# Mutating a minibinder against an HD domain-containing protein

The target is an HD domain-containing protein from Bacillales.

Target sequence: MNYRGGKNNSIKLSAEGQIVRDADRLDAIGAIGIARTFQFASHYGEPMWTEHEISFKDLKIEQIEHFDNSVIKHFYEKLLKLKDLMHTPTGRKLAEERHQFMLLFLKQFLKEWNFKQSNIKKTSKSIYNRFAGFY

Starting binder: GPSYEEYVVVEAIEKDLEDKKPEQVTAALIQRMYDSSQRTVAYYKRLAKEQPSDDVSFQLRVSRLHARILKNMIPLAKETDAARNQ

Modelled complex:
Amino acid sequence: MNYRGGKNNSIKLSAEGQIVRDADRLDAIGAIGIARTFQFASHYGEPMWTEHEISFKDLKIEQIEHFDNSVIKHFYEKLLKLKDLMHTPTGRKLAEERHQFMLLFLKQFLKEWNFKQSNIKKTSKSIYNRFAGFY
Amino acid sequence: GPSYEEYVVVEAIEKDLEDKKPEQVTAALIQRMYDSSQRTVAYYKRLAKEQPSDDVSFQLRVSRLHARILKNMIPLAKETDAARNQ
């Protein structure tokens, strides 16, 4: 999927063109945008993520081009850049809110993705003791 | 695929608005366009159930995208309306 960005935004757009382009970009991001991105990936057989043990903190845009295609790669290549392409003040505000939600999603997603490879037994025992005390 | 559908929809909206002055592109206008787009979505939803085809599927996807983009335009147009009233 290729959304125009960067150089195309240096071309002066009418106010109407700015509103339409902002609205289009907003459709791609946030909670619904995340859900639709995974639906698209599933339809085309693209995996959710291809790497292991890279934390959200350590994952950088410079690494992304070297990884195989995935939904998480798509976030870094396109979706996380869309807020910077907004033209209107309301578009920027809404895009920033949706951007922050996508960062929260990514942080939690990578935490859970990497959990399978961490010390599950210690974590599970701690969680179990907390809930088992209820019985 | 989705890039082509997006291009078609954005171009169609821009075409519908190209003869409007900036002050004529109001939230009220966009709301009317959205209401009309919902009728188009309803039409293709019926057609997809009664006479499914690749063309009808494409038209339904495009009509849904068209409505979604118009819906997202409403708050942006409201901001512009409010600025003009100040």
């Amino acid at each position: 999927m290729n959304y125009r960005g960067g150089k195309n935004n240096s071309i002066k757009l009418s106010a109407e063109g700015q509103i339409v382009r902002d609205a289009d970009r907003l459709d791609a991001i946030g909670a619904i945008g995340i859900a639709r991105t995974f639906q698209f990936a599933s339809h085309y057989g693209e995996p959710m993520w291809t790497e292991h043990e890279i934390s959200f903190k350590d994952l950088k845009i410079e690494q992304i081009e070297h990884f195989d295609n995935s939904v998480i790669k798509h976030f870094y290549e396109k979706l996380l850049k869309l807020k910077d392409l907004m033209h209107t003040p309301t578009g920027r505000k809404l895009a920033e809110e949706r951007h922050q939600f996508m960062l929260l999603f990514l942080k939690q997603f990578l935490k859970e993705w990497n959990f399978k490879q961490s010390n599950i037994k210690k974590t599970s025992k701690s969680i179990y003791n907390r809930f088992a005390g209820f019985y | 695929g989705p890039s082509y559908e997006e291009y078609v929809v954005v171009e169609a909206i821009e075409k519908d608005l190209e003869d409007k002055k900036p002050e004529q592109v109001t939230a009220a206008l966009i709301q009317r366009m959205y209401d009309s787009s919902q009728r188009t979505v309803a039409y293709y939803k019926r057609l997809a159930k009664e006479q499914p085809s690749d063309d009808v599927s494409f038209q339904l996807r495009v009509s849904r995208l068209h409505a979604r983009i118009l819906k997202n335009m409403i708050p942006l147009a409201k901001e512009t309306d409010a600025a003009r009233n100040q």

Every structure and binding effect described here is a computational prediction, not a measurement.

## Variant 1: L76I

Leu76, in the binder's third helix, rests against target residues Ile19, Asp22, Ala23 and Thr90. What happens when it becomes isoleucine?

Prediction: The modelled interface improves greatly, and L76I becomes the running best. Ile76 keeps the target's Ile19 and Thr90 but trades Asp22 and Ala23 for Thr88 and Gly91. Elsewhere, binder Glu6 gains a salt bridge to target Arg36, binder Ile69 and Asn72 reach target Ala23 and Leu26 respectively, and binder Glu79 leaves target Pro89. Branching closer to the backbone may let the helix seat better.

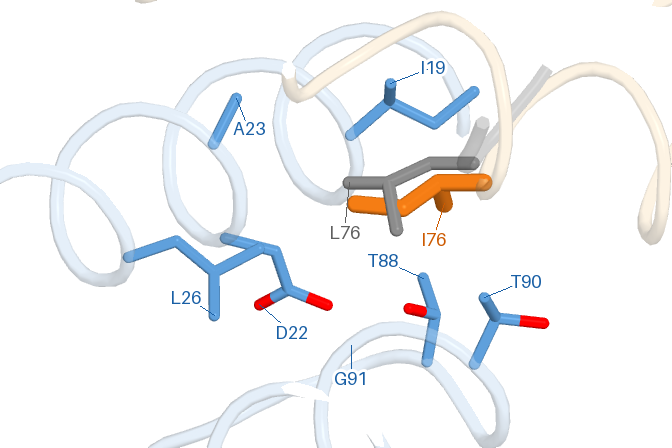
L76I, with the old side chain gray, the new one orange, and target residues including Ile19, Thr88 and Thr90 blue. These views use one predicted model apiece and draw its polar contacts as dashes; the text follows the consensus of the predictions, so the two can differ.

## Variant 2: R84Q

Arg84, near the end of the binder's third helix, has no lasting contact with the target. How does glutamine fare there?

Prediction: It ranks far worse, so Arg84 stays. Gln84 also sits apart from the target, while binder Glu6 loses its salt bridge to target Arg36 and binder Arg68 comes against that arginine. Local contacts do not explain the result.

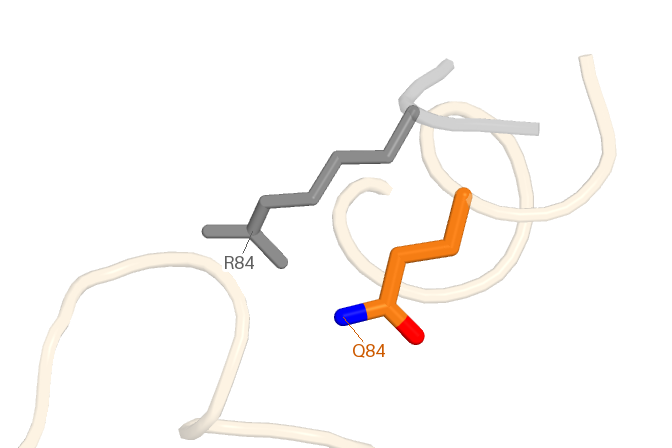
R84Q, with the old binder overlaid on the new pose and no target residue near enough to draw.

## Variant 3: R68A

Binder Arg68, in helix 3, lies against target Asp27 and forms a salt bridge with it, close to the target's similarly charged Arg36. What does trimming it to alanine do?

Prediction: Predicted affinity decreases sharply, and the mutation is dropped. The binder can no longer be placed reliably on the target. The salt bridge probably matters more than any repulsion between the arginines.

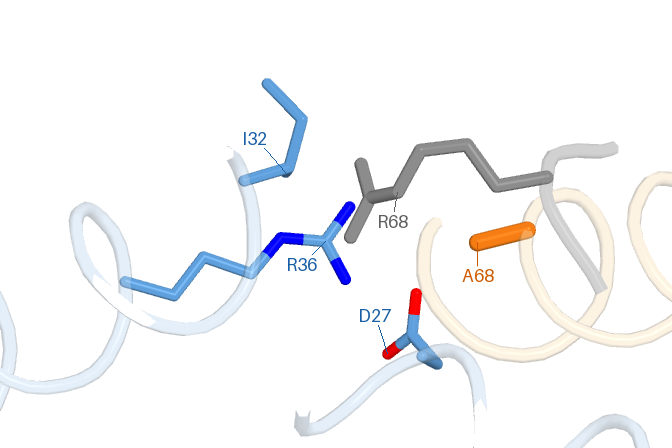
R68A, with target Asp27, Ile32 and Arg36.

## Variant 4: E11K

Glu11, in the binder's first helix, only grazes target Met1. What follows from reversing its charge with lysine?

Prediction: The variant underperforms badly in silico and is set aside. Lys11 lies near target Arg21, so repulsion between positive charges is a likely cause.

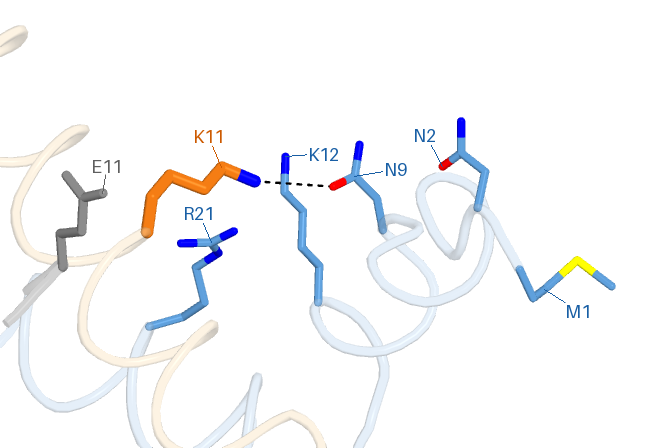
E11K, with target residues including Met1, Lys12 and Arg21.

## Variant 5: M73L

Met73, in the binder's third helix, nestles against target Ile19, Val20 and Ala23. How does leucine compare?

Prediction: M73L is predicted to destabilize the complex severely, so Met73 remains. No dependable bound arrangement emerges from which to read new contacts. This hydrophobic patch may need methionine's reach and flexibility, which the shorter, branched leucine lacks.

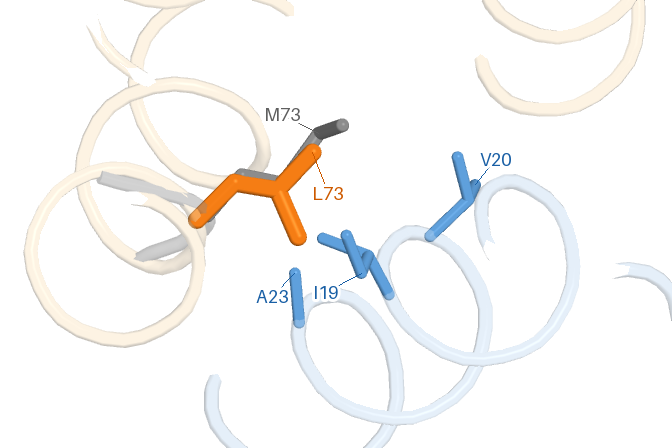
M73L, overlaid on the earlier design's pose, with target Ile19, Val20 and Ala23.

## Variant 6: S57A

Binder Ser57 sits early in helix 3 and makes no consistent contact with the target. What is the effect of alanine?

Prediction: The design ranks better, and S57A joins L76I in the running best. Ala57 does not engage the target either, so contacts offer no explanation. Alanine favors helices more than serine does and may steady the binder's fold.

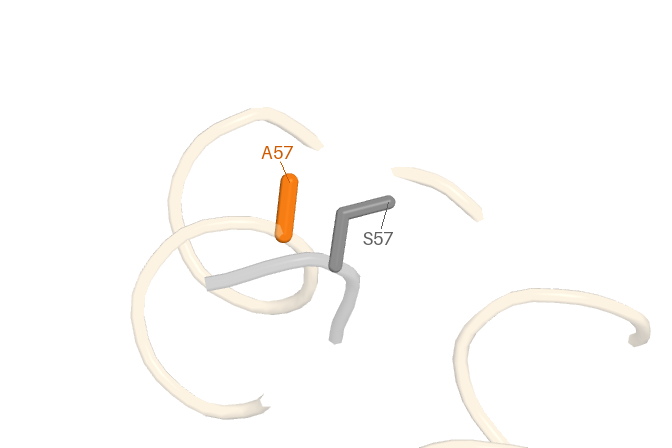
S57A, with no target residue close enough to show.

## Variant 7: E11K

With Ala57 in place, Glu11 in the binder's first helix has no persistent target partner. How does lysine do in this background?

Prediction: Predicted affinity decreases, and Glu11 is retained. Lys11 again ends up near target Arg21, which supports the idea that a positive charge is repelled here.

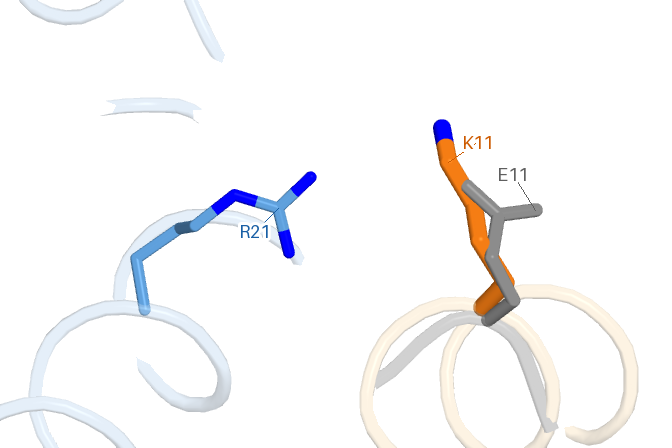
E11K, with target Arg21.

## Variant 8: T80W

Thr80, in the binder's third helix, just brushes target Ile19. What happens with the much larger tryptophan?

Prediction: T80W is predicted to stabilize the complex and is carried forward. Trp80 lies against target Ala15, Ile19 and Thr88, and binder Leu17 regains contact with target Glu16. The broad ring seems to cover a largely nonpolar surface that threonine can hardly reach.

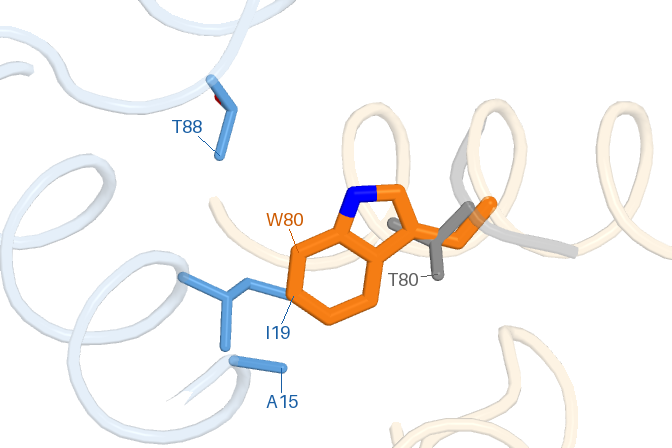
T80W, with target Ala15, Ile19 and Thr88.

## Variant 9: K20Y

Lys20 lies in a binder loop, without a regular target contact. What does tyrosine do there?

Prediction: The variant ranks about the same, and the running best stands. Tyr20 only skims target Glu16, probably burying too little surface to matter.

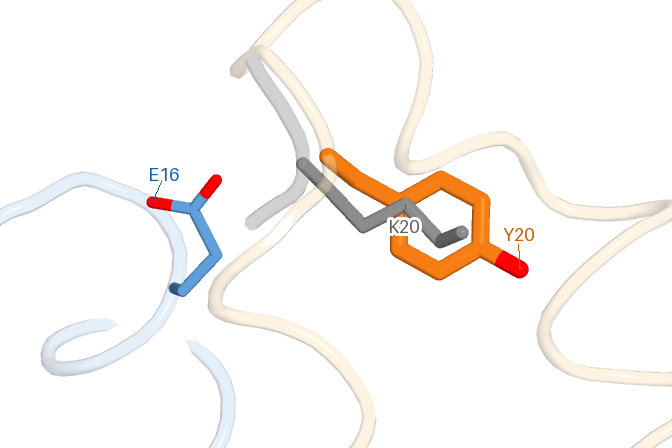
K20Y, with target Glu16.

## Variant 10: L17F

Binder Leu17, in helix 1, leans on target Glu16. How does the design respond to phenylalanine?

Prediction: Predicted affinity is essentially unchanged, so Leu17 stays. Phe17 touches target Val20 as well as Glu16. Other binder residues already cover that valine, which may be why reaching it adds little.

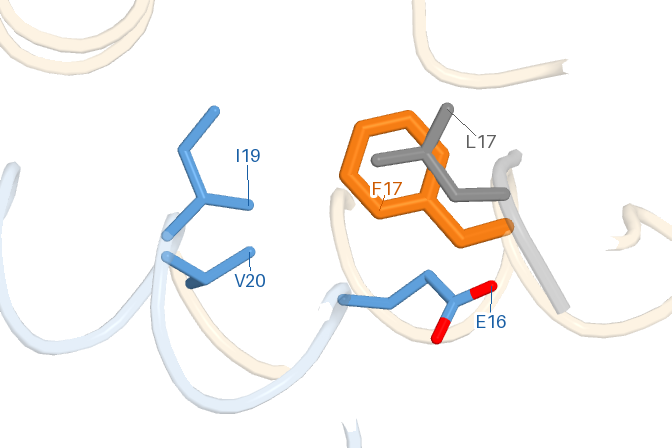
L17F, with target Glu16, Ile19 and Val20.

## Variant 11: P2F

Pro2, at the start of the binder's first helix, meets target Phe40. What comes of replacing the proline with phenylalanine?

Prediction: The modelled interface neither improves nor deteriorates appreciably, and P2F is not adopted. Phe2 keeps target Phe40 and adds Arg36. Contacts so near the end of the chain may be too mobile to contribute much.

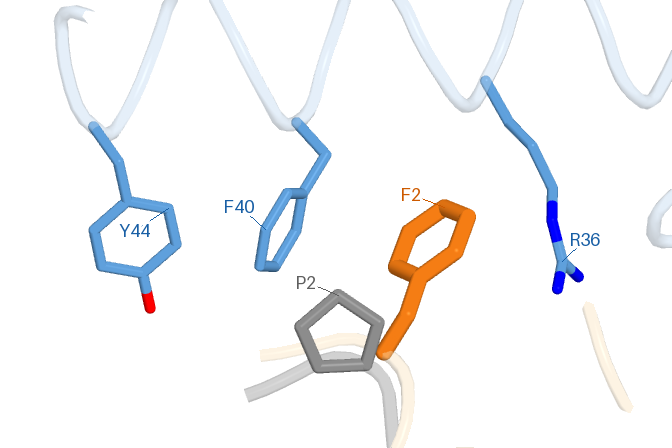
P2F, with target Arg36, Phe40 and Tyr44.

## Variant 12: W80L

Trp80, in the binder's third helix, spans target Ala15, Ile19 and Thr88. How does leucine perform in its place?

Prediction: Leucine underperforms in silico, so the running best keeps Trp80. Leu80 holds only target Ile19. As with the original threonine, the smaller side chain covers less of the patch, suggesting that breadth matters beyond hydrophobicity alone.

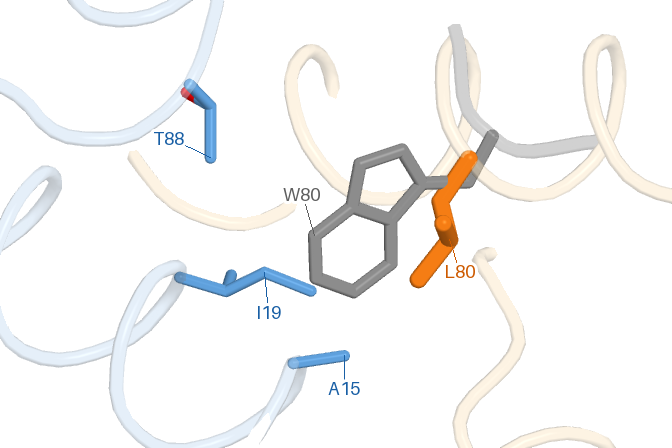
W80L, with target Ala15, Ile19 and Thr88.

## Variant 13: N72D

Binder Asn72, in helix 3, touches target Ala23 and Leu26 and hydrogen-bonds to the target's Ala23 backbone and Arg98. What happens when it becomes aspartate?

Prediction: The design ranks far worse and is discarded. Its position on the target is too uncertain to assign contacts. Aspartate has a similar shape, but its side chain cannot donate a hydrogen bond to a backbone carbonyl, and it would bring negative charge near target Asp27. These costs plausibly outweigh any attraction to target Arg98.

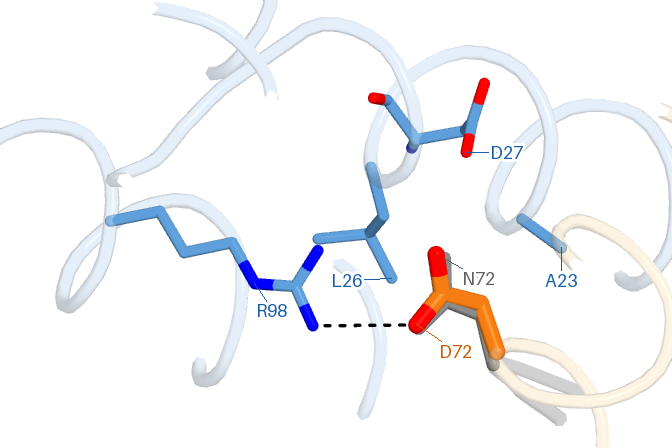
N72D, with target Ala23, Leu26, Asp27 and Arg98.

## Variant 14: E6P

Glu6, in the binder's first helix, forms a salt bridge with target Arg36 while lying against the target's negatively charged Asp24. What does proline do here?

Prediction: Predicted affinity holds about level, and Glu6 stays. Pro6 makes only glancing contact with target Asp24 and Arg36. Losing an attraction and a repulsion together may roughly cancel, and proline is often tolerated near the start of a helix.

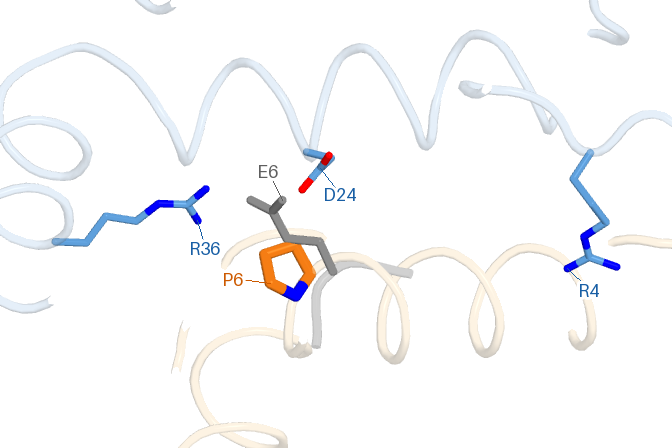
E6P, with target Arg4, Asp24 and Arg36.

## Variant 15: R68A

The running best now includes Ala57 and Trp80, and its helix 3 Arg68 still pairs with target Asp27 near target Arg36. How does alanine at position 68 fare in this setting?

Prediction: The modelled interface deteriorates markedly, and Arg68 is kept. Ala68 scarcely reaches target Asp27, and binder Pro2 loses touch with target Phe40. The missing salt bridge is again the likely cause.

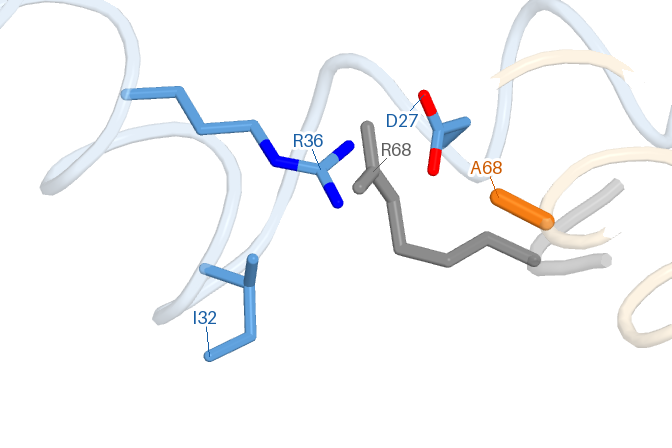
R68A, with target Asp27, Ile32 and Arg36.

## Variant 16: K20R

The binder's loop residue Lys20 has no settled partner on the target. What is the effect of arginine, which keeps the charge?

Prediction: The two perform about equally in silico, so Lys20 remains. Arg20 only brushes target Glu16, much as tyrosine does, suggesting that this position is too peripheral to have much influence.

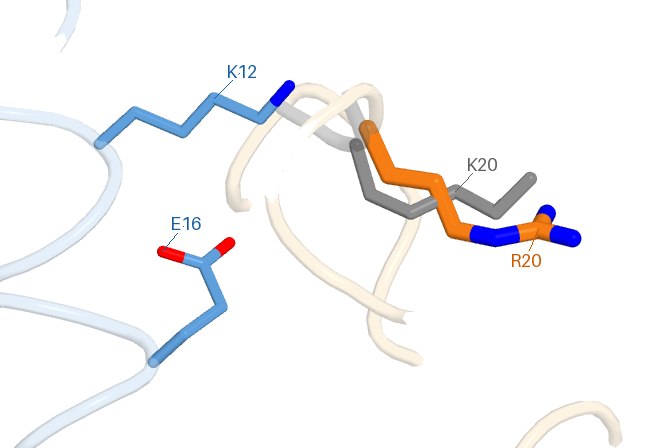
K20R, with target Lys12 and Glu16.

## The final design: S57A+L76I+T80W

The overall best is variant 8, carrying S57A+L76I+T80W. It ranks far better than the starting binder, and its interface is predicted with confidence.

Final binder: GPSYEEYVVVEAIEKDLEDKKPEQVTAALIQRMYDSSQRTVAYYKRLAKEQPSDDVAFQLRVSRLHARILKNMIPIAKEWDAARNQ

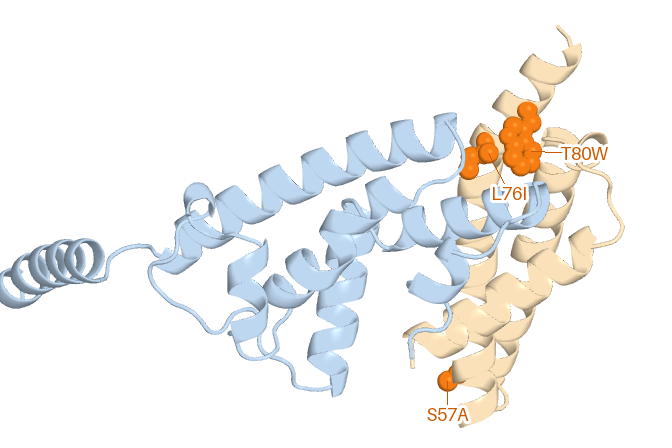
The whole final complex, with the target pale blue, the binder pale orange, and the side chains changed by S57A+L76I+T80W as orange spheres.

## What this target wants from a binder

The predictions favor an interface carried mainly by the binder's third helix. Its polar part calls for arginine at 68, paired with target Asp27, and asparagine at 72, hydrogen-bonded to the target's Ala23 backbone and Arg98. Its nonpolar part surrounds target Ile19 and favors flexible methionine at 73, isoleucine over leucine at 76, and a broad tryptophan ring at 80.

In the model, binder Val10 and Ile13 also cover target Val20, binder Glu14 pairs with target Arg21, and binder Glu79 hydrogen-bonds to target Thr90, though no variant tests these positions. Away from the interface, the predictions prefer alanine to serine at binder position 57 and arginine to glutamine at 84.

The changes they disfavor in the binder are alanine at 68, aspartate at 72, leucine at 73, a smaller side chain at 80, and a positive charge at 11 near target Arg21. The substitutions tried at binder positions 2, 6, 17 and 20 leave predicted affinity about the same, even where they add contact.